Fitting a nanobody to a Pseudomonas colicin immunity domain

How can a binder cover oily aromatic rings without stranding the charges beside them? The target, a colicin immunity domain-containing protein from Pseudomonas, poses this problem on a largely helical surface where phenylalanines and tyrosines lie among acidic residues and a lysine. Burying rings is generally favorable, but a charge that loses its water needs a new partner.

Target sequence: MSEVVLSYVALIESYLCGKYTLNKFVEMFFCQFKNESRVLPEDVYLVLDELFGNLDAFTENEDLLRDDSDYYLSAKQVDHCIRRAFESLEKYIVC

Starting nanobody: QVQLQESGGGLVQAGGSLRLSCAASGRTDRIRLMGWFRQAPGKEREFVAAIQLRNGRTNYADSVKGRFTISRDNAKNTVYLQMNSLKPEDTAVYYCAAGLTTLYEYEPDYWGQGTQVTVSS

This is the structural model for those sequences.
Amino acid sequence: MSEVVLSYVALIESYLCGKYTLNKFVEMFFCQFKNESRVLPEDVYLVLDELFGNLDAFTENEDLLRDDSDYYLSAKQVDHCIRRAFESLEKYIVC
Amino acid sequence: QVQLQESGGGLVQAGGSLRLSCAASGRTDRIRLMGWFRQAPGKEREFVAAIQLRNGRTNYADSVKGRFTISRDNAKNTVYLQMNSLKPEDTAVYYCAAGLTTLYEYEPDYWGQGTQVTVSS
């Protein structure tokens, strides 16, 4: 249970500490979550799924950010999403 | 688990039209991208068209722009490929594909079995 959550927290920490760029984090997170076969608590799943959707809306294309601002998210906006997900997941690593 | 079922393939004369359908079933709530690829004998599978399910944004291969139109019906979990002004070079097996992300259009997560489209001269 907590081992699966720890693996996602460790992945997020790699971004937060600067080991991964944003683009590398997105690649790694998508790969891990898309292929996740372990059982996740519902609350954890919902946090990760929301993060997945926000990262999927991430773009560096300034035209998309300008023209479709209701949908697309900038790097600054997704950084906030990642930090919010991290805070939510930390609740499940109580030792 | 997602299953994709294509239909609508067949034989048509050059200049004609066909409409392909792809119905998704199973765990469809996580699908964010659906589209079509094709493979002619002895050639690599190539991208044809895709639609982002959440915002309706479409993308087309240059070879089909202006002739093919992708659309979706959310209530039926179905996407369509309207193929107009067909040419013999459009002859291929057409595969429906689905992705859990919009970022990797050329690396879909699920594939259909394919439907044959043959365009005679």

Numbering runs sequentially along each chain, without an antibody scheme. All structures and effects on binding are computed, not measured. Each step mutates the nanobody and compares the variant with the reference, the best design so far.

Do tryptophan in place of Arg30, glutamate in place of Arg54 and glutamate in place of Leu100 make a weaker binder? Yes, much weaker, the prediction says. In the reference both arginines only graze the target, while Leu100 in CDR3 rests against target Lys34. Glutamate might seem a natural partner for that lysine, but the variant has no reliable placement. Removing positive charges and adding negative ones may suit this acidic surface poorly.

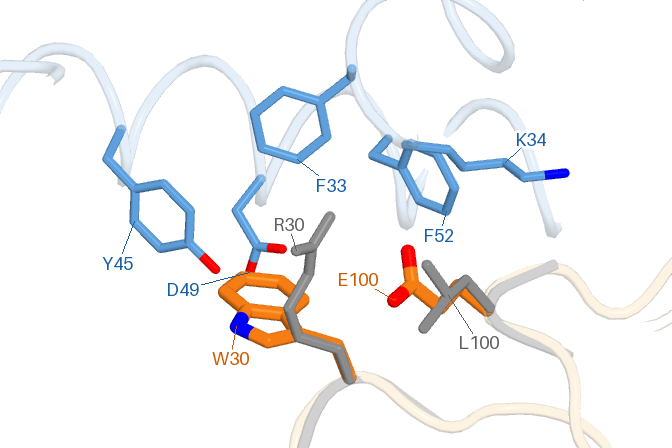
Tryptophan 30 and glutamate 100 overlaid on the earlier pose near target Phe33, Lys34 and Tyr45, with old side chains gray, new ones orange and target residues blue. The close-ups each come from a single predicted structure, whose polar contacts are dashed; a bond that most other predictions lack is treated as absent in the text.

With lysine in place of Arg30 and alanine in place of Gln52, would binding be weaker or stronger? Much weaker, most likely. Arg30 in CDR1 skims target Phe33, Lys34, Tyr45 and Asp49, and Gln52 in CDR2 skims target Tyr71 and Tyr72. Such light contacts do not explain why the modelled pose becomes uncertain.

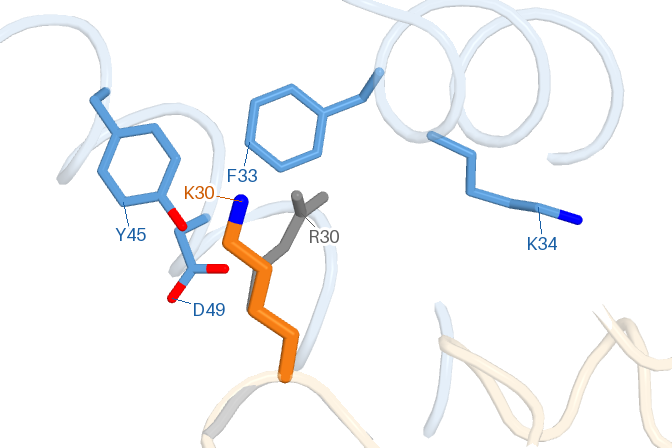
Lysine 30 overlaid on the earlier pose beside target Phe33, Lys34, Tyr45 and Asp49.

Before I order it, does a variant with glycine in place of Asn55 and phenylalanine in place of Leu100 bind better or worse? Worse; predicted binding drops sharply. Asn55 lies against target Tyr71 and hydrogen-bonds to target Tyr72, and glycine has no side chain for either job. With no trustworthy pose, the effect of phenylalanine near target Lys34 stays unknown.

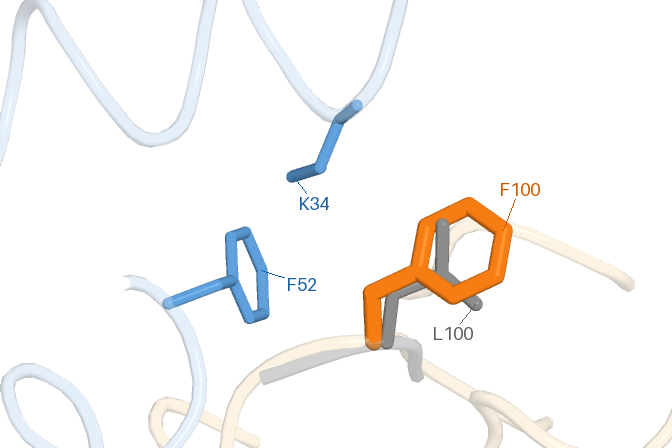
Phenylalanine 100 overlaid on the earlier pose near target Lys34 and Phe52.

What is the expected effect of isoleucine in place of Thr101 and arginine in place of Tyr104? They are expected to diminish binding greatly. Tyr104 only brushes target Glu27 and Phe30, but Thr101 both packs against target Phe30 and Phe52 and hydrogen-bonds to target Asp56. Isoleucine offers carbon without a hydroxyl, which may be why no convincing complex emerges.

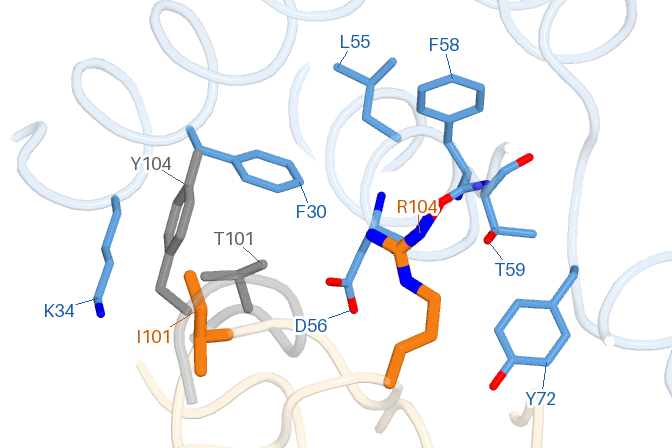
Isoleucine 101 and arginine 104 with target residues including Phe30, Lys34 and Asp56.

With methionine in place of Arg57 and glutamine in place of Leu100, would binding suffer? Yes, badly, according to the model. Arg57 sits loosely by target Leu64, Asp68 and Tyr72, and methionine gives up any attraction to that aspartate. Glutamine makes the side chain against target Lys34 more polar. Either could account for the unsettled pose.

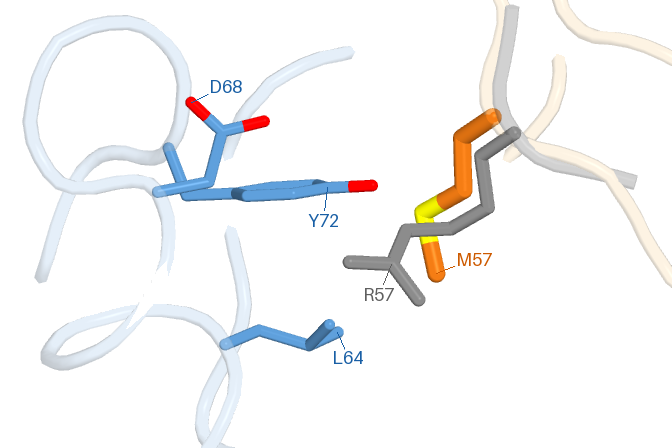
Methionine 57 beside target Leu64, Asp68 and Tyr72.

Might methionine in place of Asn55 and tryptophan in place of Thr101 weaken the binder? Yes, it is predicted to be weaker, though by less than in the preceding steps. This step removes the amide and hydroxyl groups at the positions that hydrogen-bond to target Tyr72 and Asp56. The larger replacements find no dependable pose, suggesting that bulk does not make up for polar fit here.

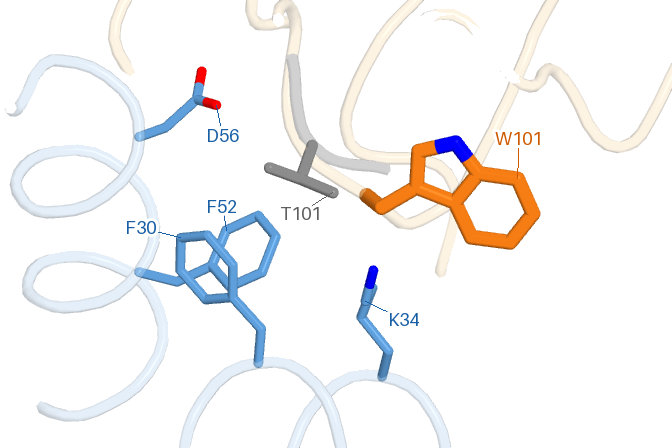
Tryptophan 101 among target Phe30, Lys34, Phe52 and Asp56.

Would isoleucine in place of Leu103 and histidine in place of Tyr104 weaken or strengthen binding? Probably neither; the two designs are modelled as roughly equal. Isoleucine covers target Phe30 as leucine does, while the light touch at position 104 moves from target Glu27 and Phe30 to Lys34. Binder Arg30 gains a hydrogen bond to the backbone of target Phe33, and binder Thr101 loses its bond to target Asp56, perhaps an even trade. The starting design remains the reference.

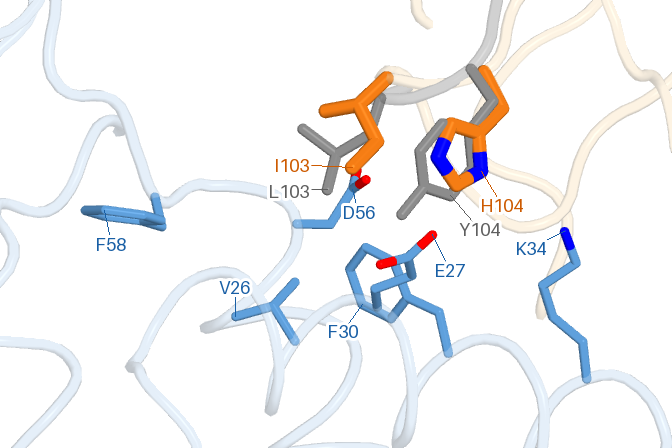
Isoleucine 103 and histidine 104 near target Glu27, Phe30 and Lys34.

If I order methionine in place of Arg30, histidine in place of Arg32 and histidine in place of Thr102, do I get better or worse binding? Far worse, by prediction. Arg30 is peripheral, but Arg32 leans on target Phe52 and Asp56, and Thr102 holds that aspartate through both backbone and side chain. Disturbing this cluster plausibly explains the lack of a credible pose.

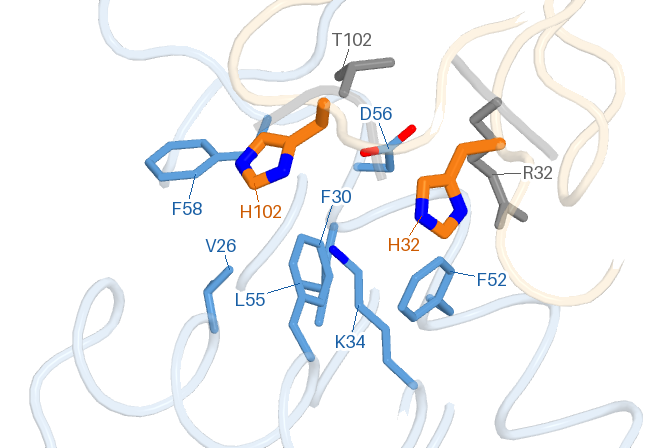
Histidines 32 and 102 with target residues including Phe30, Phe52 and Asp56.

In brief, what should isoleucine in place of Gln52, phenylalanine in place of Asn55 and glutamine in place of Arg57 do? They are expected to reduce binding severely. All three positions face the target's Tyr71 and Tyr72 region. Phenylalanine cannot reproduce Asn55's hydrogen bond to Tyr72, and glutamine carries no charge for target Asp68. The variant's placement is unresolved, so blame cannot be divided.

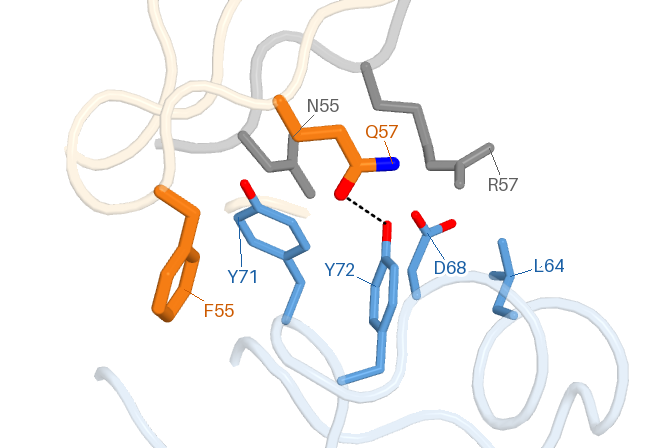
Phenylalanine 55 and glutamine 57 near target Leu64, Asp68, Tyr71 and Tyr72.

If the binder had isoleucine in place of Tyr104 and phenylalanine in place of Asp109, would binding suffer? Yes, heavily, in the calculation, which yields no firm pose. Tyr104 makes little contact and has already tolerated histidine. Asp109 forms a salt bridge with target Lys34, so losing its charge is the likelier cause.

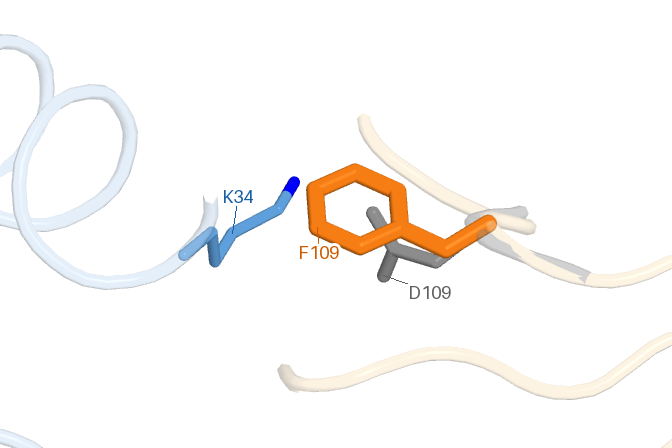
Phenylalanine 109 overlaid on the earlier pose beside target Lys34.

Do tyrosine in place of Arg54, tryptophan in place of Leu100 and lysine in place of Leu103 make a weaker binder? No, a stronger one is predicted, and it becomes the reference. Tyr54 only grazes target Tyr71, as arginine did. Where Leu100 meets just target Lys34, tryptophan's broad ring also reaches Phe33 and Phe52, although binder Thr101 loses its packing with Phe52. Lys103 keeps the contact with target Phe30, adds one with Asp56 and hydrogen-bonds to the backbone of Phe58. Lysine's carbon chain and polar tip seem suited to this mixed patch, but the mutations share the credit.

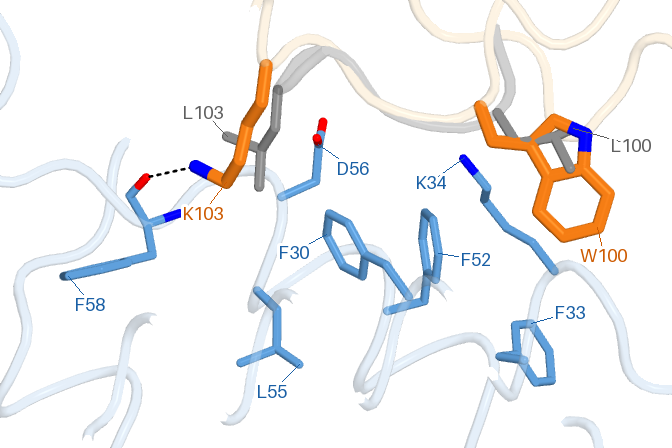
Tryptophan 100 and lysine 103 among target Phe30, Phe33, Lys34, Phe52, Asp56 and Phe58.

With lysine in place of Arg27 and leucine in place of Tyr54, would binding be weaker or stronger? Stronger, the model suggests, and both mutations join the reference. Arg27, initially hydrogen-bonded to target Tyr45, by now scarcely reaches it, and lysine makes no lasting contact. Leu54 settles against target Tyr71, perhaps fitting the ring better than tyrosine or arginine. Elsewhere, binder Arg32 gains a salt bridge to target Asp49, and binder Lys103 a hydrogen bond to the backbone of target Asp56.

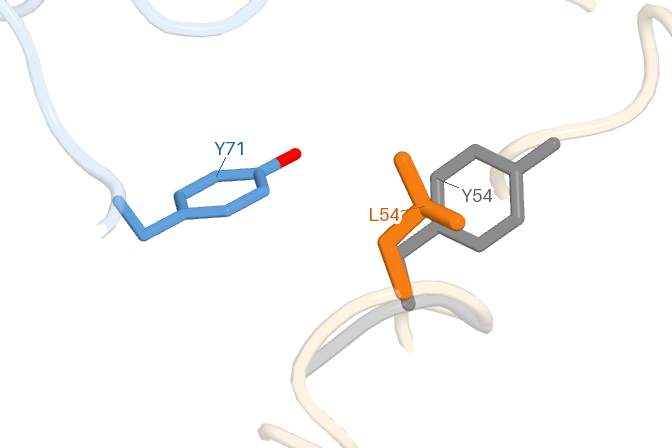
Leucine 54 beside target Tyr71.

Would an order for serine in place of Arg32, leucine in place of Thr101 and valine in place of Thr102 bring a better or worse binder? Much worse; computed binding falls and the pose is uncertain. Serine cannot replace Arg32's bridge to target Asp49 or its reach over Phe52 and Asp56. Both threonines hydrogen-bond to target Asp56, and their replacements lack hydroxyls, probably leaving that charge poorly partnered.

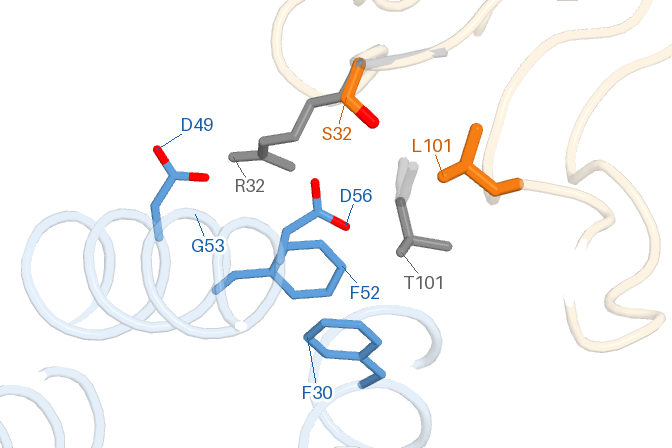
Serine 32 and leucine 101 overlaid on the earlier pose near target Phe30, Asp49, Phe52 and Asp56.

What effect is expected from serine in place of Asn55 and aspartate in place of Tyr106? A large loss of predicted binding, with no reliable pose. Serine may be too short to copy Asn55's contacts with target Tyr71 and Tyr72. Tyr106 packs against target Phe30 in the reference, and aspartate trades that ring for a negative charge near target Glu27.

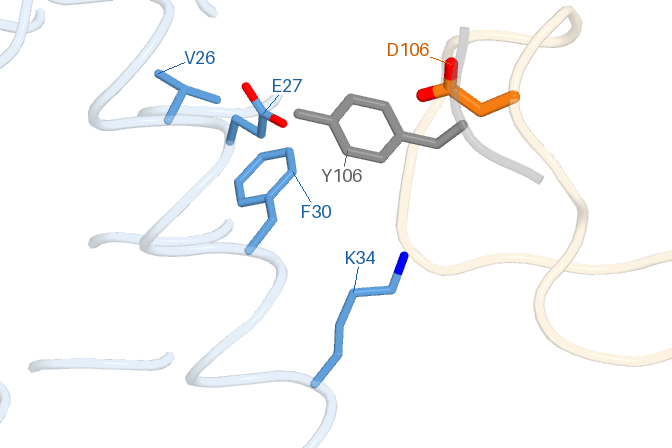
Aspartate 106 overlaid on the earlier pose near target Val26, Glu27, Phe30 and Lys34.

With lysine in place of Arg30 and serine in place of Gly99, would binding suffer? No, it is predicted to improve, and this variant becomes the reference. Arg30 now packs against and hydrogen-bonds to target Tyr45, and lysine does the same. Neither residue at position 99 has a steady target contact. Binder Tyr106 gains packing with target Glu27, while binder Arg32 loses its bridge to target Asp49. These contacts do not clearly explain the gain, though serine might stiffen CDR3. Lys30 also featured in the second step, so that loss may reflect Ala52 or the different background.

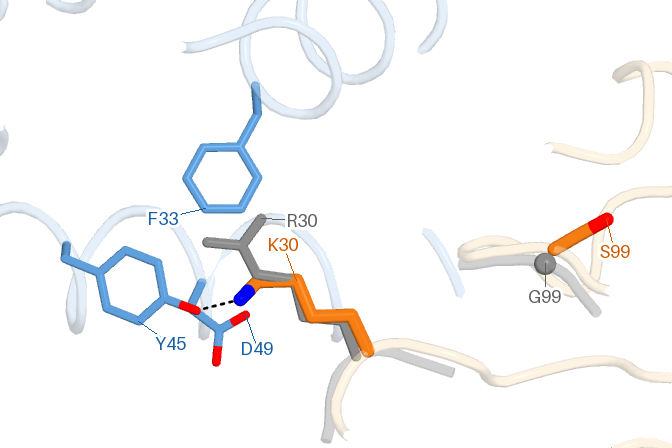
Lysine 30 and serine 99 near target Phe33, Tyr45 and Asp49.

Might isoleucine in place of Tyr106 and serine in place of Asp109 leave a weaker binder? Yes, far weaker in the model, with no convincing placement. Tyr106 spreads across target Glu27 and Phe30, which the smaller isoleucine may not span, and serine cannot keep Asp109's salt bridge to target Lys34.

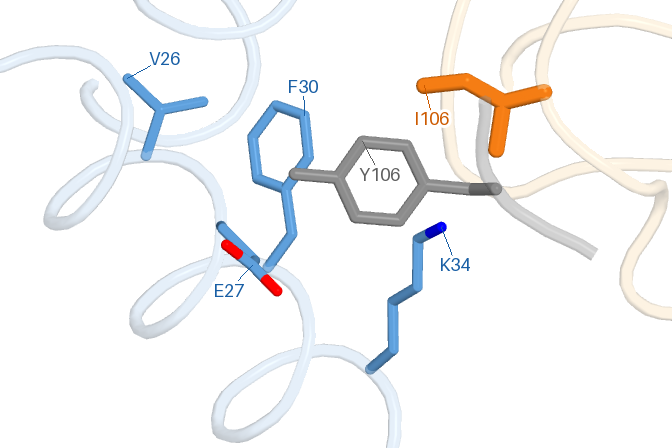
Isoleucine 106 near target Val26, Glu27, Phe30 and Lys34.

Would threonine in place of Tyr106 and glycine in place of Asp109 make binding weaker or stronger? Much weaker, most likely. This step again removes the ring against target Glu27 and Phe30 and the charge facing target Lys34, and the predicted pose is again doubtful. Because the positions change together, their separate costs are unknown.

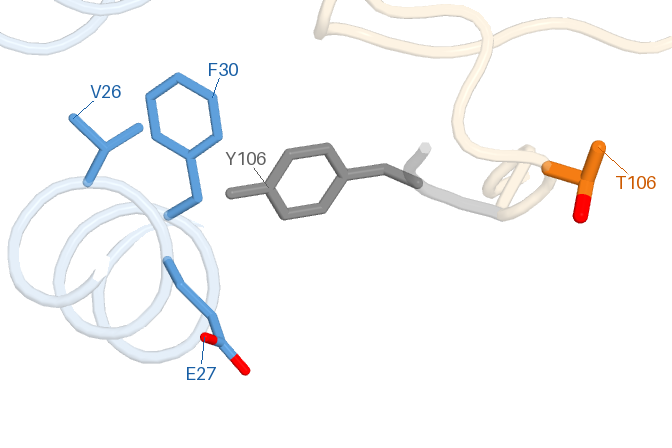
Threonine 106 overlaid on the earlier pose near target Val26, Glu27 and Phe30.

The best design overall carries Lys27, Lys30, Leu54, Ser99, Trp100 and Lys103. It is predicted to bind far better than the start, with a confidently modelled interface.

Final nanobody: QVQLQESGGGLVQAGGSLRLSCAASGKTDKIRLMGWFRQAPGKEREFVAAIQLLNGRTNYADSVKGRFTISRDNAKNTVYLQMNSLKPEDTAVYYCAASWTTKYEYEPDYWGQGTQVTVSS

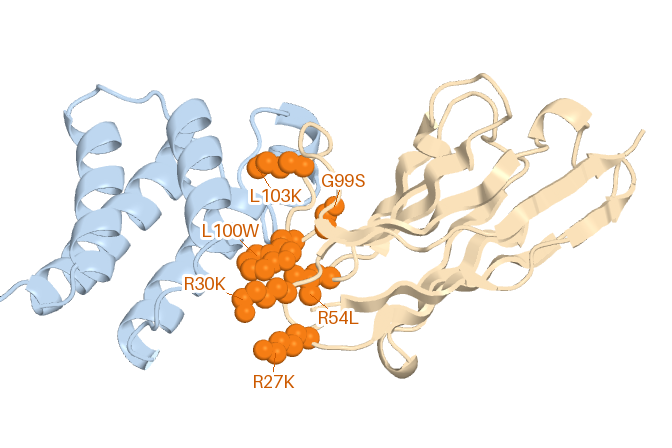
The final complex, with the target pale blue, the binder pale orange and side chains that differ from the start as orange spheres.

So what does this target want? The predictions favor a CDR3 that combines packing with polar partners: tryptophan at 100 against target Phe33, Lys34 and Phe52, threonines at 101 and 102 for target Asp56, lysine at 103 between target Phe30 and the nearby backbone, tyrosine at 106 over target Glu27 and Phe30, and aspartate at 109 for target Lys34.

In CDR1, they favor long basic side chains, with Lys30 on target Tyr45 and Arg32 over target Phe52 and Asp56. In CDR2, Leu54 covers target Tyr71, Asn55 hydrogen-bonds to target Tyr72, and Arg57 ends up packed against target Leu64 and Tyr72, with a salt bridge to Asp68.

Although no mutation is tested alone, the predictions argue against stripping the polar partners from target Asp56, Lys34 and Tyr72, or shrinking binder Tyr106. They favor adding nonpolar contact where those pairings stay intact.